Client: How does a binder grip a surface that mixes oily helical side chains with strands and loops rich in arginine? The target is an actinomycete polyketide cyclase/dehydrase/lipid transport protein, and the binder is a nanobody.

The target sequence: MITVSRTLQVAPSPSVVFAYLEDFTRTQEWDPGTVTTTRSDPPGTALGVGAHFHNVSTYRGRETQLDYVCTVHEQDRHLVFEGRNRTVHAADDLTLAPSATGGTVVTYRARFAFQRWVRYVEPFLRRGFEPIADETVARLTEVLDRLP

The starting nanobody: QVQLVESGGGSVQAGGSLRLSCAASGYTRNIFLMGWFRQAPGKEREGVAALFPEDGGPYYADSVKGRFTVSLDNAKNTVYLQMNSLKPEDTALYYCAALVFDDYDGENSDAKLYWGQGTQVTVSA

Structure prediction before any mutation:
Amino acid sequence: MITVSRTLQVAPSPSVVFAYLEDFTRTQEWDPGTVTTTRSDPPGTALGVGAHFHNVSTYRGRETQLDYVCTVHEQDRHLVFEGRNRTVHAADDLTLAPSATGGTVVTYRARFAFQRWVRYVEPFLRRGFEPIADETVARLTEVLDRLP
Amino acid sequence: QVQLVESGGGSVQAGGSLRLSCAASGYTRNIFLMGWFRQAPGKEREGVAALFPEDGGPYYADSVKGRFTVSLDNAKNTVYLQMNSLKPEDTALYYCAALVFDDYDGENSDAKLYWGQGTQVTVSA
């Protein structure tokens, strides 16, 4: 299991930040590795628990695809998206809290569980993920601070 | 399929040097990570050094930093491990490994970890 965690502070309120983040297709705007994220549920399906997404990402020149589902949707406080393919189970855990300055503190926890045979390379994969997490936080902070 | 062939193992006295090579052949264009692992008697296989061919790394186990250098010749699909200042605790069977992603079926389907046969490194006091 690989876990990376970052905390960021942004200017918009929790309700503004939550409305942006609950739409996982927006990962195209803030996740450096994402090529596309599209809805994979029937048209008109509401955002929230049970919403489904298809993600196409790159990492070090290789394309990957994951099928995501929203598993936690606690208005203005907490979102979890769980992604799967044959190789990995990912969880993107986003918690929101009001900041003292009127904005939002976002805690982003990304967890990755690989199949058993990949465990030998997990330490090297972890070292490769830390710089990506730093870049992700920088872009997410920029995107969120530009929200109206 | 990817085939990995290691060479360069042998016996050396403490303080000596060895250079391991691992040539990859077969379907090599989807190699995502190449590296070196080792297994000492009675211990689990552990990572030693690795890099990502697409400009990633190198990465080292703490026990070998400053003494070992991993490098890649992309034209030859060959990864090298230069081992300097060898110690008796470096004695192990050294394996080359390659992590390959198989992405030709329209979904991101499988990653496969290929192993070489291993090459013995023995460091005497």

Consultant: It has to cover nonpolar groups while leaving charged and polar ones with partners or water. All structures and binding effects here come from computation, not measurement. Numbering runs sequentially along each chain rather than by an antibody scheme, and each candidate is compared with the running best, initially the starting nanobody.

Client: What does E54Y+D110R do?

Consultant: It is predicted to weaken binding. The binder's E54 in CDR2 and D110 in CDR3 form salt bridges with target R62 and R86, respectively. Both acids go, but the candidate has no reliable pose to show which substitution matters.

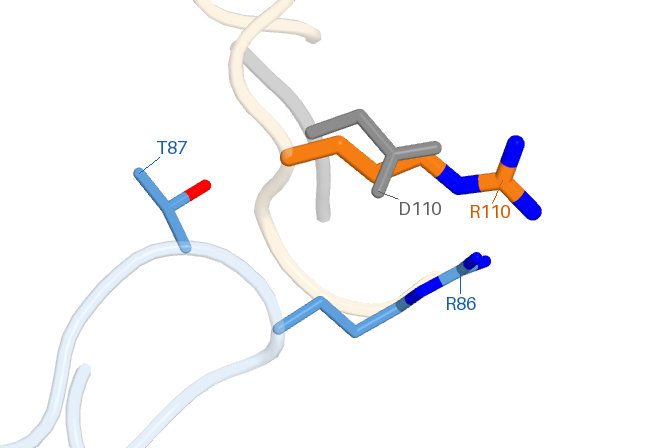
D110R near target R86 and T87, with the old side chain gray, the new one orange and target residues blue. Dashes in these pictures mark polar contacts in a single prediction; the discussion ignores those that don't recur across predictions.

Client: And E54Y+K112P?

Consultant: That is a predicted loss. Besides the change at 54, proline restricts the CDR3 backbone where the binder's K112 only grazes target W117. The placement is again uncertain, so the cause stays open.

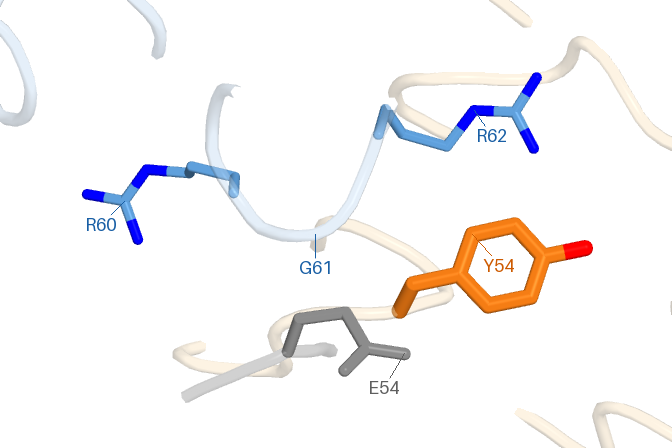
E54Y beside target R60, G61 and R62.

Client: How about F32V+F52V+S109Q?

Consultant: Binding is predicted to weaken, with no dependable pose. The binder's F32 in CDR1 lies against target Y59, R60 and R62, and F52 in CDR2 against R60 and L125. Valines may cover too little of that surface, though the longer side chain at 109, near target R86, could also contribute.

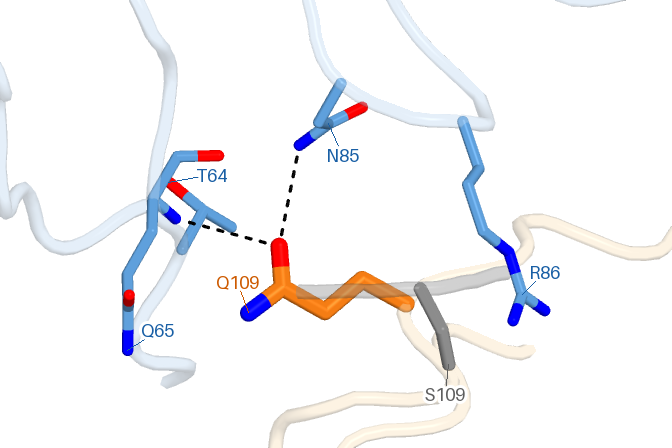
S109Q with target T64, Q65, N85 and R86.

Client: What happens with F52W+E54F+N108I?

Consultant: A predicted loss. It enlarges the ring beside target R60, removes the acid paired with R62, and puts a nonpolar group where the binder's N108 meets target T64. No trustworthy pose emerges to separate these effects.

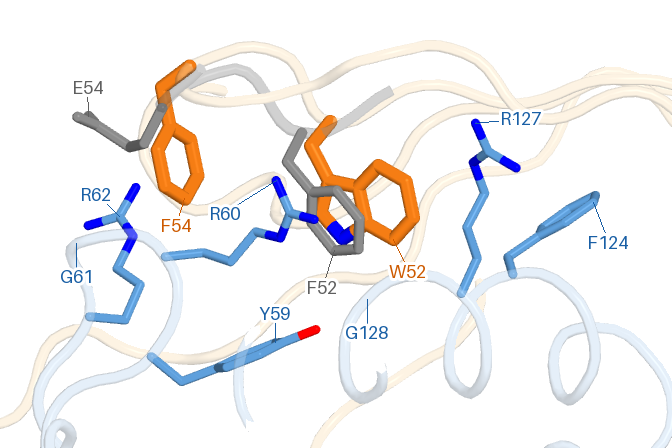
F52W+E54F among target residues including R60, R62 and F124.

Client: And E54Y+G106S+D110R?

Consultant: This is predicted to weaken binding, so the starting nanobody remains the running best. The binder's G106 has a backbone hydrogen bond to target Q65, and serine could restrict its conformation. That is conjecture, since both acids also go and the pose is unresolved.

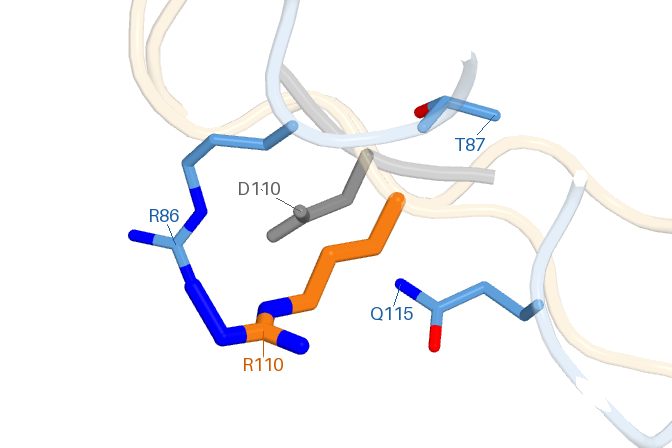
D110R with target R86, T87 and Q115.

Client: What about N30G+E54Y+E107Y?

Consultant: A predicted gain, and it becomes the running best. In CDR3, E107 merely brushes target Q65, whereas Y107 rests against target H54, Q65 and D67 and hydrogen-bonds to H54 and D67. A neutral ring with a hydroxyl plausibly suits that aspartate's surroundings better than another acid. The binder's G30 and Y54 make no lasting contact, so the design can do without the E54 salt bridge. Y107 is the likeliest contributor, but it isn't isolated.

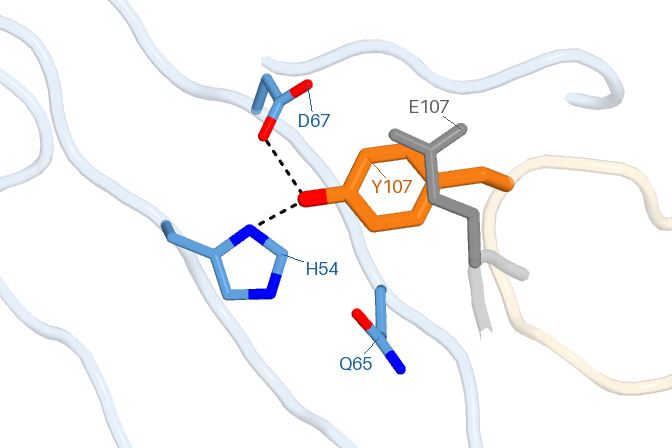
E107Y with target H54, Q65 and D67.

Client: On that background, what does Y104P do?

Consultant: It gives a predicted loss and is dropped. The binder's Y104 only skims target R62 and E63, and proline has no stable contact. Nearby, the hydrogen bonds from binder G106 to target N85 and binder Y107 to target D67 disappear, suggesting that proline distorts CDR3.

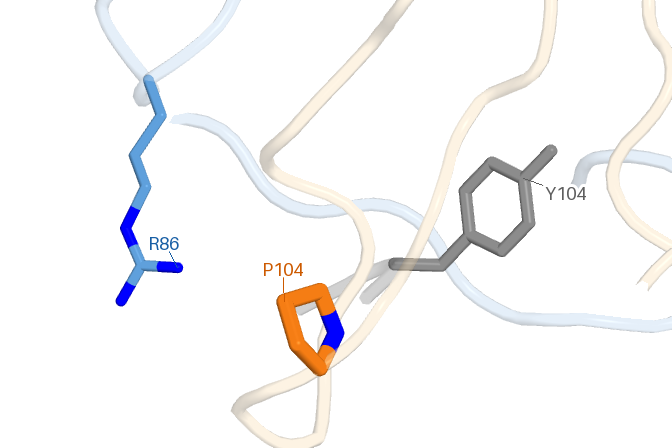
Y104P near target R86, with the old binder laid onto the new pose.

Client: And R29P?

Consultant: Predicted binding is essentially unchanged, so the running best stays. By now the binder's R29 in CDR1 has no persistent contact, and proline just grazes target R62. Binder Y59 picks up target G128 without evident benefit.

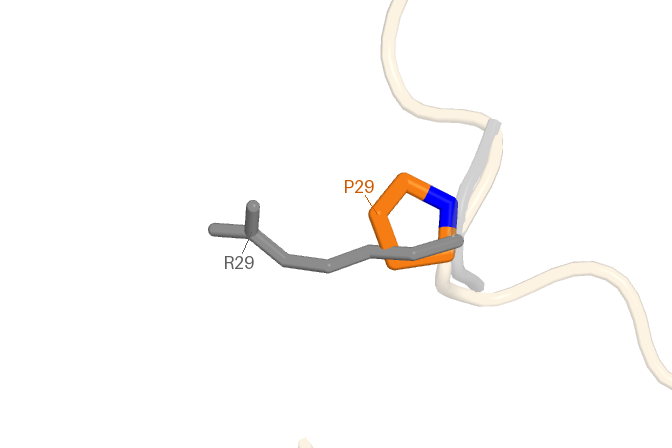
R29P, with no target residue close enough to draw.

Client: How does G57V fare?

Consultant: It is predicted to strengthen binding and is carried forward. This CDR2 glycine has no regular contact, and valine reaches target R60 only lightly. However, binder Y54 now settles against R60 and binder L33 against target V121, while binder D55 and A111 each give up a contact. Valine may act by reshaping the loop.

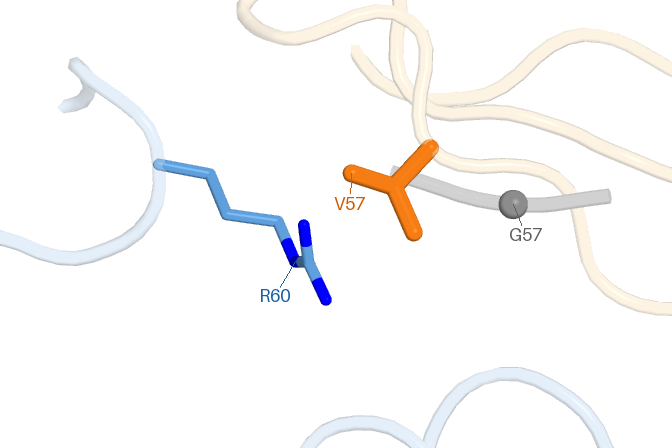
G57V beside target R60.

Client: What about L99V?

Consultant: The result is a predicted loss. Either side chain at this CDR3 position meets target W117, but with valine the binder's L113 parts from target V121. A new hydrogen bond from binder D110 to target Q115 evidently doesn't compensate. Leucine's reach probably fills this nonpolar patch better.

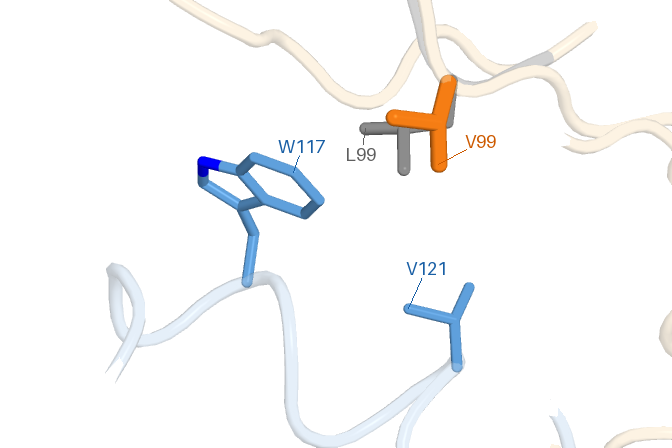
L99V with target W117 and V121.

Client: And F52D?

Consultant: That brings a large predicted loss. The binder's phenylalanine lies against target R60 and L125; aspartate forms salt bridges with R60 and R62 and touches F124, but leaves L125. Binder F37 also loses target F124, and binder Y60 its backbone hydrogen bond to target R127. Charge pairing seems a poor exchange for a ring here, perhaps because the carboxylate must shed water beside nonpolar residues.

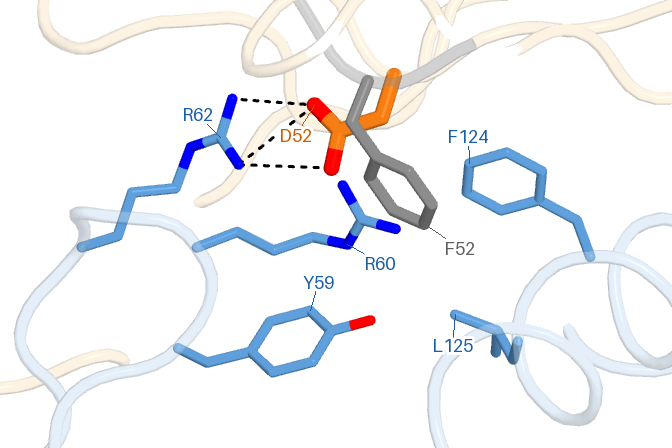
F52D with target Y59, R60, R62, F124 and L125.

Client: What does T28I+D110R do?

Consultant: It is predicted to strengthen binding and becomes the running best. Neither residue at binder position 28 holds a target contact. R110 still lies against target R86, but like charges replace the salt bridge. Arginines can stack, yet these contacts don't explain the gain, and neither substitution earns the credit alone. D110R also appears in earlier predicted losses, so its context may matter.

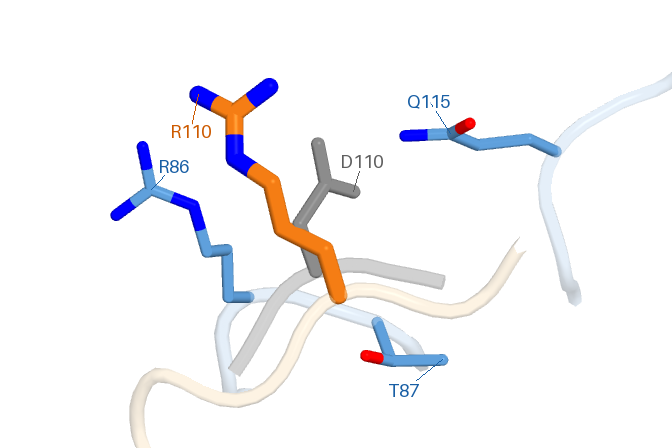
D110R near target R86, T87 and Q115.

Client: How about P58A?

Consultant: A predicted gain, so it is kept. Neither proline nor alanine at this CDR2 position engages the target, and the neighboring binder Y59 loses a hydrogen bond to target R60. A freer backbone might help, but the contacts offer no explanation.

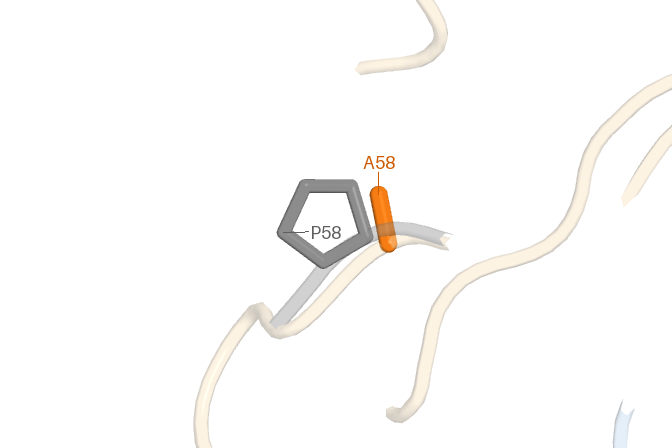
P58A, with no target residue near enough to show.

Client: And F32T+S109T+L113Y?

Consultant: Binding is predicted to weaken sharply, and no credible pose remains. Threonine removes the binder's F32 ring from target Y59, R60 and R62, while tyrosine may crowd the spot where binder L113 fits against target W117, Y120 and V121. Binder S109 makes only glancing contacts. The blame can't be apportioned.

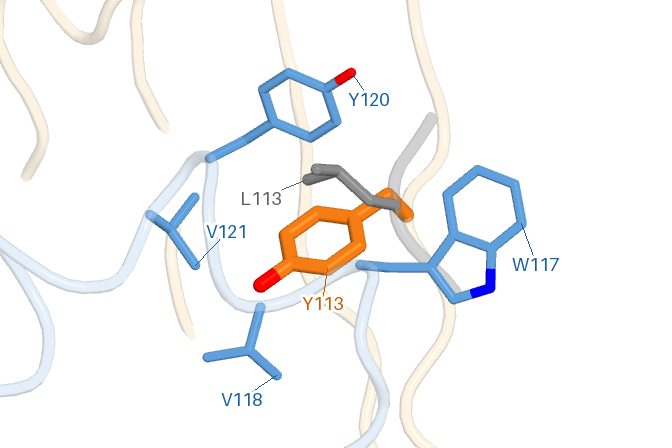
L113Y with target W117, V118, Y120 and V121.

Client: What happens with Y104F+Y107I+S109D?

Consultant: It is a predicted loss and is set aside. Position 104 stays out of contact, and binder D109 gains backbone hydrogen bonding with target T87. But I107 only brushes target Q65 and N85, giving up tyrosine's hydrogen bond to D67 and its backbone pairing with R86. Binder G106 also loses its backbone pairing with target Q65. This fits an important role for Y107 without proving it.

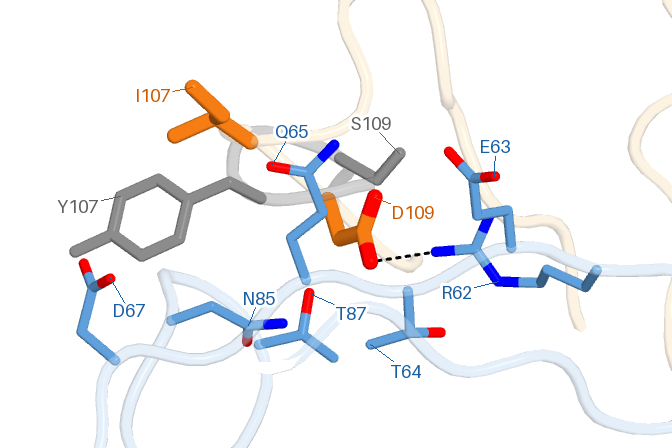
Y107I+S109D among target residues including Q65, D67, N85 and T87.

Client: Which design comes out best overall?

Consultant: The one carrying T28I+N30G+E54Y+G57V+P58A+E107Y+D110R, a large predicted gain over the start, with a confidently modelled interface.

Its sequence: QVQLVESGGGSVQAGGSLRLSCAASGYIRGIFLMGWFRQAPGKEREGVAALFPYDGVAYYADSVKGRFTVSLDNAKNTVYLQMNSLKPEDTALYYCAALVFDDYDGYNSRAKLYWGQGTQVTVSA

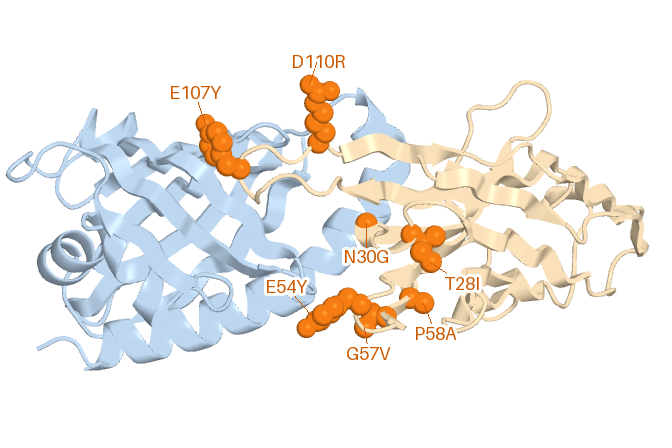
The whole final complex, with the target pale blue, the binder pale orange and side chains that differ from the start as orange spheres.

Client: So what does this target want from a binder?

Consultant: The predictions favor nonpolar cover for the target's helical W117, Y120, V121 and F124, supplied by binder L33, F37, L99, L113 and W115. Around target R60 and R62 they favor aromatic rings, binder F32, F52, Y54 and F101, with binder D55 providing a salt bridge to R60. Binder Y59 and Y60 hold the region around target R127. Along the target's strands, they favor tyrosine at binder 107, hydrogen-bonded to target D67, beside G106 pairing with the backbone of target Q65. Valine at 57 and alanine at 58 help in CDR2 despite little direct contact.

They disfavor aspartate at binder 52, shortening L99 and proline at 104. Shrinking F32, enlarging L113 and replacing Y107 also look unfavorable, though only combinations speak to those. Above all, an arginine-rich site doesn't automatically call for more acids: here, the predictions favor designs that preserve close packing and CDR3's hydrogen bonds, even with fewer salt bridges.